# Fitting a minibinder to the sheet of a YCII-related domain

The target, a YCII-related domain-containing protein from Phycisphaerales, offered a surface of beta strands bordered by loops and a short stretch of helix. Nonpolar side chains, including methionines, an isoleucine and a phenylalanine, shared this surface with glutamines and glutamates. A 79-residue minibinder lay across it, using its third and fourth helices and the loop between them.

Target sequence: MASRQIILFQPSDPEDASAGMVELGSPGSIEQKLRAYNIAADGGKGALGTISLYGPGLVIEVPSASDQVNQLMASVDDEETAWPVLARICREQGWKLMDPESGRTFM

Starting binder sequence: MSRDQRELLREIEEFGVRLDDRGRVVLGSEPERYGLTEREIQELAFIARLVARVRRISSAFLSNLREQAQPVIRRIRRR

Predicted structure:
């Protein structure tokens, strides 16, 4: 039933994702970065305190209340479509994907 | 949902940031009474929604979420 939930974050040590995370940037800067991957708002209302960005097979929720965003939640609807996009984002931005249920990080 | 997840949600709910059956944020009167800012309400709301959507959050990630909530919780519970 539910989409697969994945966390996007930036590790403080790119060689050791367990060492912690640093902020990803401001909501606006994240929105601008993700636009390059065809992930953008559709003009609709978001949930309280979030901006929803729609992309190929996925939706990314960006916390919008703080200038300092620590993580994003991606809801993946179509893994075959979304996975190549997520992999490119991680490679180009230095972000990692985490499975929130296991805590396992993957790229 | 794990016991630790439910505990974090209960802490957030004490401040009047609650979720309805559909996972939407419903505010009680507590945010006004505690003097929560709009930013603080929205930060707690995001954490609550994230915690509620994942069946089991890893302990490391849950600890990170607790740390993100602490500035608000500590401010309200001071003394």
């Amino acid at each position: 039933m539910a989409s697969r939930q994945i966390i996007l974050f930036q590790p403080s040590d790119p060689e050791d994702a367990s060492a912690g995370m640093v902020e990803l940037g401001s909501p606006g800067s994240i929105e601008q970065k993700l636009r390059a991957y065809n992930i953008a708002a559709d003009g609709g209302k978001g949930a309280l305190g979030t901006i929803s960005l729609y992309g190929p097979g996925l939706v990314i929720e960006v916390p919008s209340a703080s200038d300092q965003v620590n993580q994003l939640m991606a809801s993946v609807d179509d893994e075959e479509t979304a996975w190549p996009v997520l992999a490119r984002i991680c490679r180009e931005q230095g972000w990692k994907l985490m499975d929130p249920e296991s805590g396992r990080t993957f790229m | 949902m794990s016991r630790d997840q439910r505990e974090l949600l209960r802490e957030i709910e004490e401040f009047g940031v609650r979720l309805d059956d559909r996972g939407r944020v419903v505010l009680g009167s507590e945010p006004e009474r505690y003097g929560l800012t709009e930013r603080e309400i929205q930060e707690l709301a995001f954490i609550a929604r994230l915690v509620a959507r994942v069946r089991r959050i890893s302990s490391a990630f849950l600890s990170n979420l607790r740390e993100q909530a602490q500035p608000v919780i500590r401010r309200i519970r001071r003394r």

All structures and outcomes here were computed, not measured, with each change judged by its predicted effect on the interface. Every trial mutated the best binder so far, called the parent sequence.

## Trial 1: R56Y

R56, in the binder's loop between helices 3 and 4, only grazed target P100 and E101. Replacing it with tyrosine was expected to make little difference, and the parent sequence stayed as it was.

The ring rested against target E101, and binder Q68 gained a hydrogen bond to target N70. These additions apparently offered no net advantage over arginine.

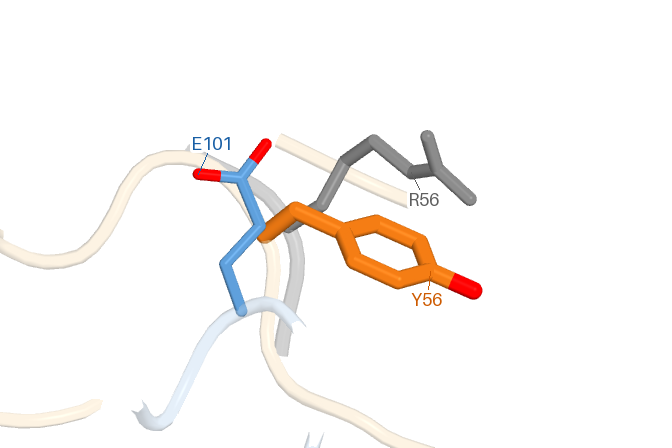
R56Y beside target E101, with the old side chain in gray, the new one in orange and the target residue in blue. Throughout, dashed lines are the polar contacts of just the one model drawn; the text goes by what most predictions agree on, which may be fewer bonds.

## Trial 2: R53H

On binder helix 3, R53 formed a salt bridge with target E61 and lay against target M73. Histidine at this position was expected to hurt, so arginine stayed.

The variant could not be placed on the target with confidence. Histidine is shorter than arginine and mostly uncharged at neutral pH, so it probably lacked the reach and charge to pair with the glutamate.

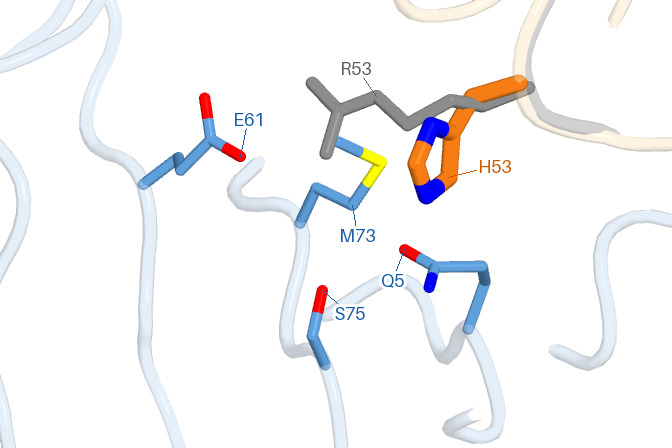
R53H with target Q5, E61, M73 and S75.

## Trial 3: A45I/R49N

Both mutations fell on helix 3, where A45 brushed target L48 and R49 made a salt bridge with target E61. The pair was expected to hurt and was dropped.

No reliable binding arrangement emerged. Asparagine could not preserve the salt bridge, while isoleucine may have crowded the space beside the target's leucine. Either could have been responsible.

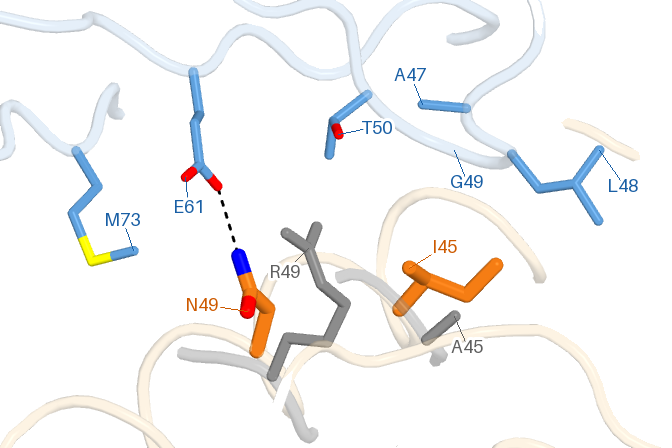
R49N and A45I near target L48, T50, E61 and M73.

## Trial 4: S58I

The binder's loop residue S58 met target P100 through a hydrogen bond between their backbones. Isoleucine was expected to neither help nor hurt, and it was not adopted.

The backbone bond survived, and the new side chain touched target E101, S102 and G103. Binder A45, F46 and V54 gained contacts with target L48, E61 and Q5, respectively, while F46 lost target T50 and binder N64 lost target M21. The gains and losses may have canceled out.

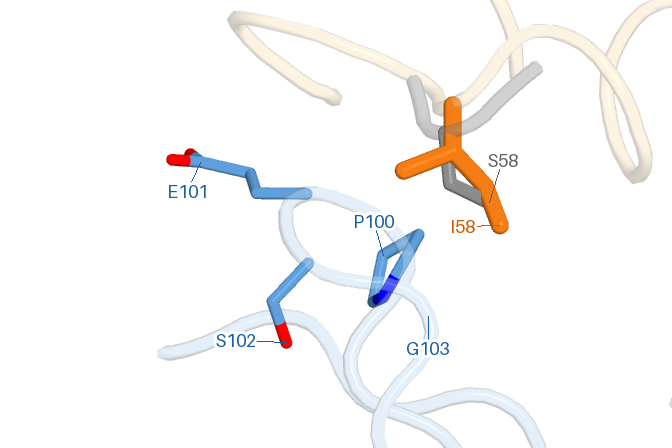
S58I beside target P100, E101, S102 and G103.

## Trial 5: A45Q

This trial changed only A45, the small helix 3 residue just within reach of target L48. Glutamine was expected to hurt, leaving alanine in the parent sequence.

The binder's placement became uncertain. Glutamine is generally comfortable in a helix, so the likelier problem was fitting a longer, polar side chain beside the target's leucine. A residue that makes little contact may still have little room to grow.

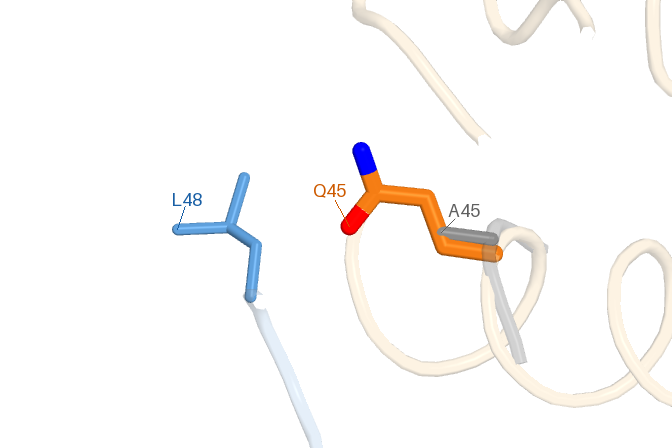
A45Q next to target L48.

## Trial 6: E43K/R49S/S58D/F61H

On helix 3, E43 skimmed target A65 and S66, and R49 paired with target E61. Loop residue S58 bonded to the backbone of target P100, while F61 on helix 4 sat against target I7, M98 and P100. Together, the mutations were expected to hurt, and none was kept.

The prediction gave no dependable complex. Losing a salt bridge and moving more polar groups toward a nonpolar patch were both plausible costs, but their effects could not be separated.

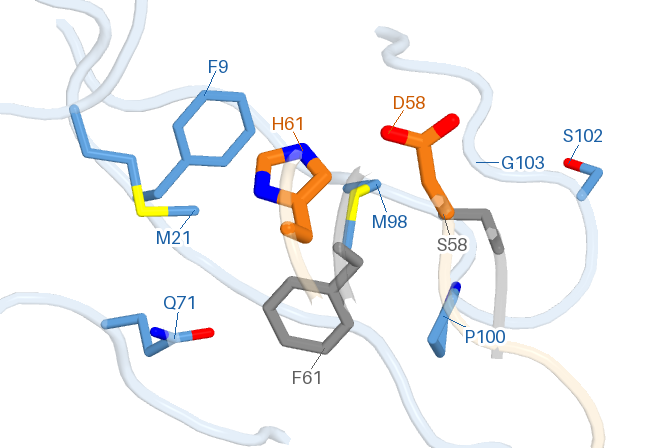
F61H and S58D with target F9, M21, Q71, M98 and P100.

## Trial 7: E40D/Q42E/I57T/S58F

On helix 3, E40 had no steady partner, and Q42 rested on target L48, G49 and A65. In the loop, I57 lightly touched target P100 and E101, and S58 bonded to the backbone of P100. This combination was expected to help greatly, and it became the parent sequence.

F58 settled among target F9, S18, M21, M98 and T105, with T57 also against M98. Binder R56 now made backbone hydrogen bonds to target P100 and G103. On helix 3, D40 remained free, E42 retained target L48 and G49, and A45 drew against L48.

The likeliest explanation was that an aromatic ring covered a largely nonpolar patch while the loop found a new backbone pairing. No variant isolated S58F, however, so the credit belonged to the whole set.

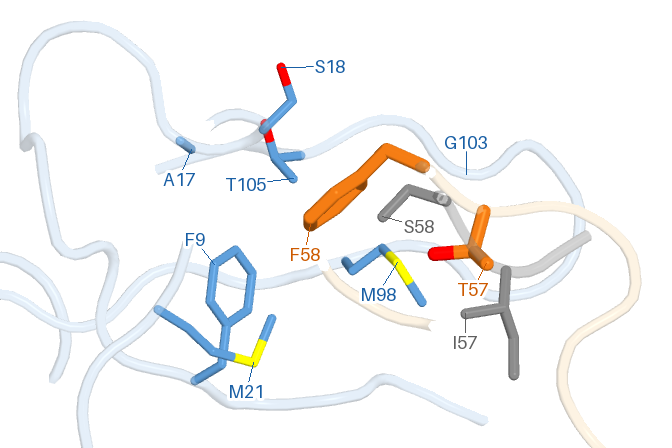
S58F and I57T near target F9, S18, M21, M98 and T105, with the old binder laid onto the new pose.

## Trial 8: F46P/N64D

In the new parent sequence, F46 on helix 3 covered target T50, P63 and M73. N64 on helix 4 touched target M21 and hydrogen-bonded to target N70 and Q71. The double mutation was expected to hurt badly and was discarded.

There was no trustworthy pose to inspect. Proline removed an aromatic surface and probably disturbed the helix, since it cannot donate a backbone hydrogen bond. Aspartate also lacks asparagine's side-chain donor.

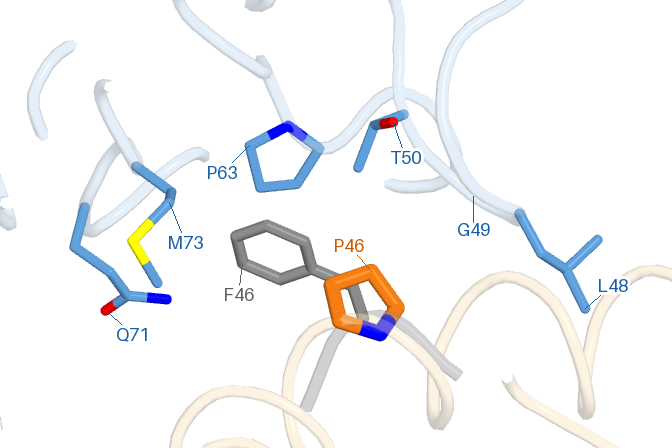
F46P with target L48, T50, P63 and M73.

## Trial 9: F46L/R49A/V54I/R55S

Along helix 3, F46 contacted target T50, P63 and M73, while R49 paired with target E61 and leaned on M73. In the loop, V54 met target M98 and P100, and R55 made a backbone bond to P100 and a salt bridge to target E101. These replacements were expected to hurt severely, so the parent sequence stood.

The modelled interface became unreliable. Removing the arginines took away partners for the target's glutamates, a plausible cause, although the reshaped nonpolar side chains may also have fitted poorly.

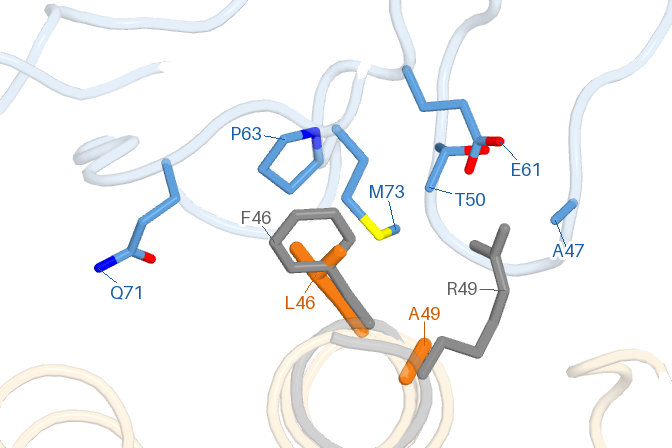
F46L and R49A near target T50, E61, P63 and M73, with the variant laid onto the earlier design's pose.

## Trial 10: R49Q/R55Q/N64L/Q68E

R49 on helix 3 and R55 in the loop formed salt bridges with target E61 and E101, respectively. On helix 4, N64 and Q68 both engaged target N70 and Q71. Changing all four was expected to hurt a great deal, and nothing carried forward.

The binder found no convincing position. Glutamine can hydrogen-bond but cannot replace arginine's charge, and Q68E made the binder more negative still, which may have suited this glutamate-bearing surface poorly. Leucine also gave up the polar bonds at position 64.

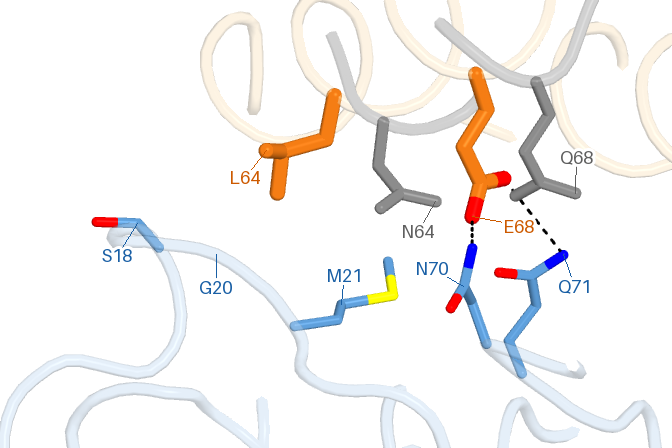
N64L and Q68E beside target M21, N70 and Q71.

## Trial 11: R39A/E42F/E43S/R53E

All four sites lay on helix 3. R39 hydrogen-bonded to the backbone of target A65, E42 lay over target L48 and G49, and E43 touched A65. R53 now bonded to target Q5 and rested on target M73. The set was expected to hurt substantially and was rejected.

No clear binding mode remained. R53E put a negative charge near target E61, making repulsion a reasonable suspect, but the lost R39 bond or the bulk of F42 could also have mattered.

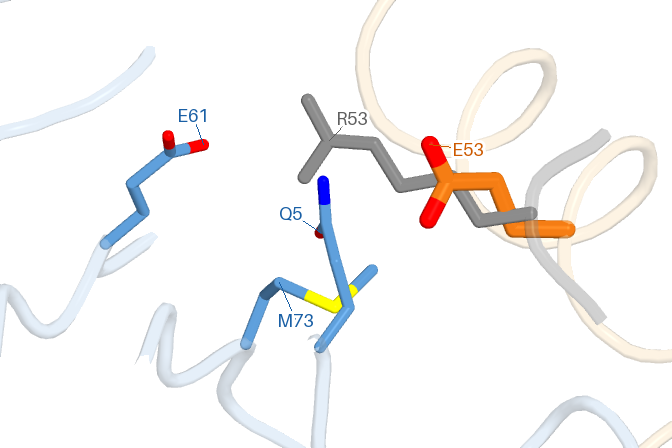
R53E with target Q5, E61 and M73.

## Trial 12: R53H/R56Q/T57V/Q68E

R53 on helix 3 contacted target Q5 and M73, and Q68 on helix 4 met target N70 and Q71. Between them, R56 bonded to the backbone of target P100 and G103 and touched target S102, while T57 lay against target M98. The mutations were expected to hurt considerably, and the parent sequence was retained.

The complex was too uncertain to reveal new contacts. R53H had been unfavorable alone in the starting design and may have contributed again. Glutamine could in principle keep the backbone bonds at position 56, so their loss could not be assumed.

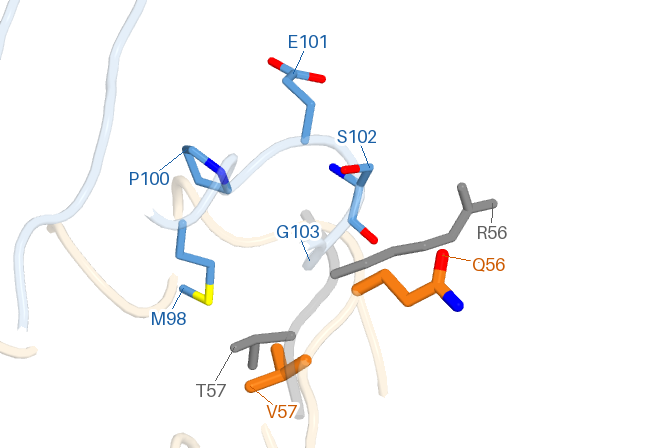
R56Q and T57V alongside target M98, P100, S102 and G103.

## Trial 13: I41P/F46V/L50S/F61W

On helix 3, I41 grazed target L48, F46 covered target T50, P63 and M73, and L50 met target I7, Q71 and M73. From helix 4, F61 reached target I7, M21, Q71 and M98. This variant was expected to hurt sharply and went no further.

Its position on the target was unresolved. Each mutation carried a risk: proline could distort the helix, valine and serine could leave gaps over the sheet, and tryptophan could overfill the phenylalanine's site.

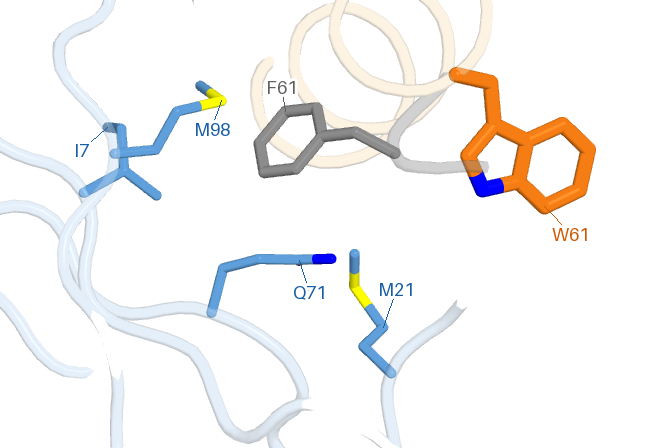
F61W among target I7, M21, Q71 and M98, with the variant laid onto the earlier design's pose.

## Trial 14: A45V/N64H

A45 on helix 3 sat against target L48, and N64 on helix 4 contacted target M21, N70 and Q71. Enlarging both was expected to hurt greatly, so neither change was kept.

The prediction did not settle on a credible interface. Valine joined isoleucine and glutamine as larger residues at position 45 in unfavorable variants, consistent with tight space there. Histidine may have added crowding of its own.

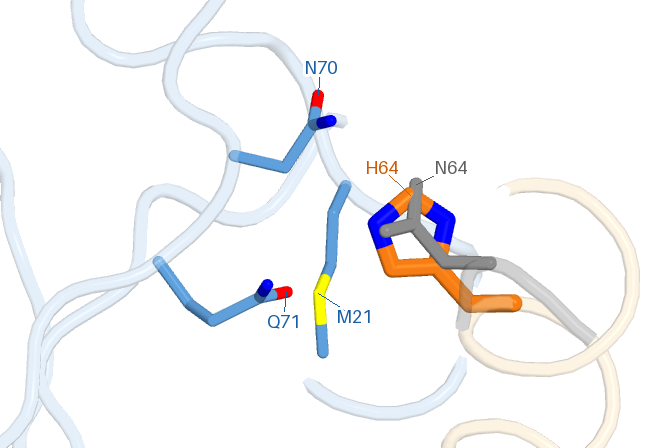
N64H beside target M21, N70 and Q71.

## Trial 15: E43Q

E43 on helix 3 rested against target A65. Exchanging its carboxylate for an amide was expected to help, and E43Q entered the parent sequence.

Q43 touched the same alanine, so the contacts did not explain the gain. Glutamine keeps roughly the same shape while shedding a negative charge, which may have made it less costly to shield from water at the interface.

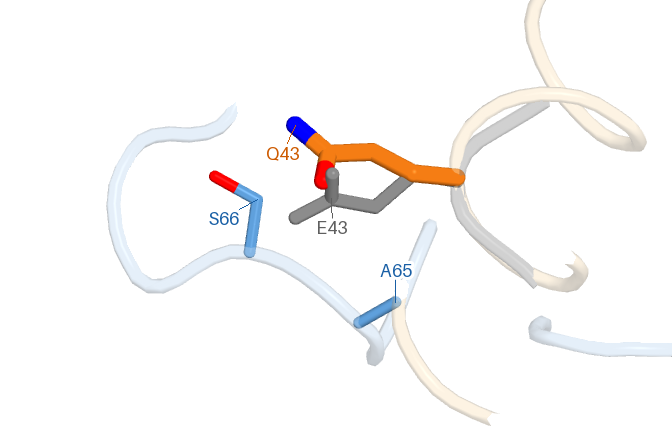
E43Q next to target A65 and S66.

## Trial 16: F61L

F61 on helix 4 nestled among target I7, M21, Q71 and M98. Leucine in its place was expected to hurt severely, and phenylalanine remained.

With this mutation alone, the binder could no longer be placed reliably. Leucine is also hydrophobic, which suggested that the site needed the size and flat shape of the phenyl ring as well as its nonpolar character.

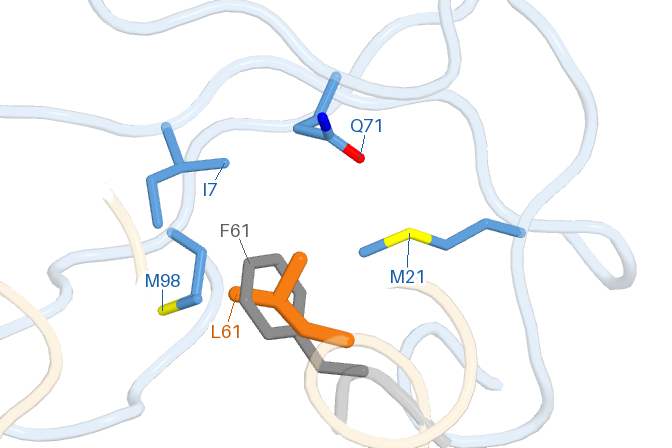
F61L with target I7, M21, Q71 and M98.

## Trial 17: N64S/P71S

On binder helix 4, N64 touched target M21 and hydrogen-bonded to target N70 and Q71, whereas binder P71 had no lasting contact. The two serines were expected to help, and both joined the parent sequence.

S64 only brushed target M21 and Q71, and binder S71 still had no steady partner. Binder Q43 gained a hydrogen bond to the backbone of target A65, while binder R49, V54 and F58 lost contact with target M73, M98 and M21, respectively.

These shifts offered no clear explanation. Removing proline may have steadied helix 4, or a smaller residue at 64 may have eased its fit. The asparagine's hydrogen bonds appeared dispensable in this combination.

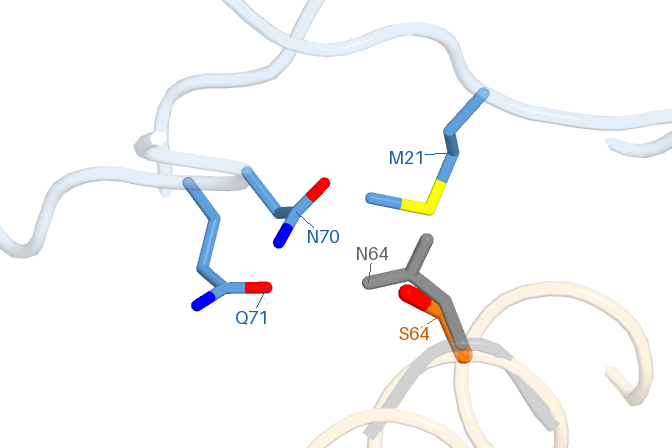
N64S near target M21, N70 and Q71.

## Trial 18: F58N/A60Y/F61V/S64M

Loop residue F58 contacted target F9, S18, M98 and T105. On helix 4, A60 skimmed target S18 through M21, F61 met target I7, M21, Q71 and M98, and S64 grazed M21 and Q71. The four mutations were expected to hurt badly and were set aside.

No well-defined complex resulted. Losing both phenylalanines probably stripped away much of the nonpolar interface, and the larger residues at 60 and 64 may have obstructed the approach.

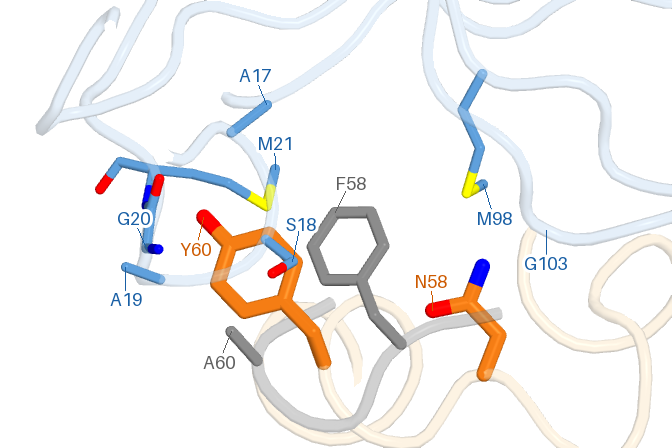
F58N and A60Y near target S18, A19, G20, M21 and M98, with the variant laid onto the earlier design's pose.

## Trial 19: F61D

Aspartate replaced the helix 4 ring that lay against target I7, M21, Q71 and M98. It was expected to hurt a great deal, and the parent sequence was unchanged.

The pose again became uncertain. A short, charged side chain would probably leave this mostly nonpolar site unfilled and be costly to bury.

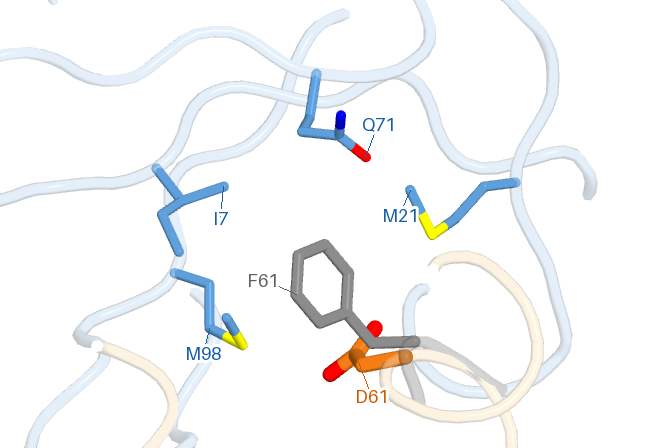
F61D among target I7, M21, Q71 and M98, with the variant laid onto the earlier design's pose.

## The final design and what this target wants

The best design came from trial 17 and carried E40D/Q42E/E43Q/I57T/S58F/N64S/P71S. Together, these mutations were expected to help greatly relative to the start, and the interface was predicted with confidence.

Final binder sequence: MSRDQRELLREIEEFGVRLDDRGRVVLGSEPERYGLTERDIEQLAFIARLVARVRRTFSAFLSSLREQAQSVIRRIRRR

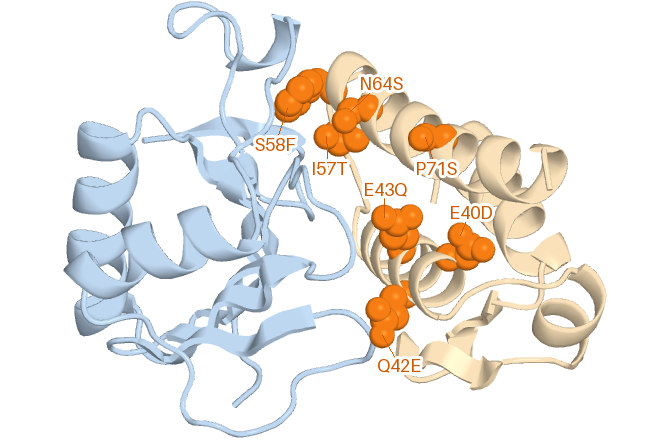
The whole final complex, with the target in pale blue, the binder in pale orange and side chains that differ from the start as orange spheres.

The predictions favored nonpolar side chains across the target's sheet. The clearest case was binder F61, against target I7, M21, Q71 and M98, where even leucine was a poor substitute. Binder F58 reached the neighboring patch around target F9 and T105, although it arrived with other mutations. Binder F46 covered target T50 and P63, and binder L50 met target I7 and M73, but neither was tested alone.

Around that center, the favored designs kept long, positive side chains, with binder R49 pairing with target E61 and binder R53 bonding to target Q5. The binder's loop held target P100 and G103 through the backbone of R55 and R56. At the edges, neutral glutamine was preferred to glutamate at binder position 43, where it joined R39 in bonding to the backbone of target A65, while binder Q68 bonded to target Q71. Small residues suited binder positions 45 and 64, with serine at 64 favored in combination with the removal of binder P71.

The predictions argued against replacing F61, putting histidine at 53 or enlarging A45. With less certainty, because those mutations came in groups, they also disfavored removing the R49 salt bridge, adding negative charge near target E61, making position 58 asparagine or aspartate, and introducing proline into helix 3.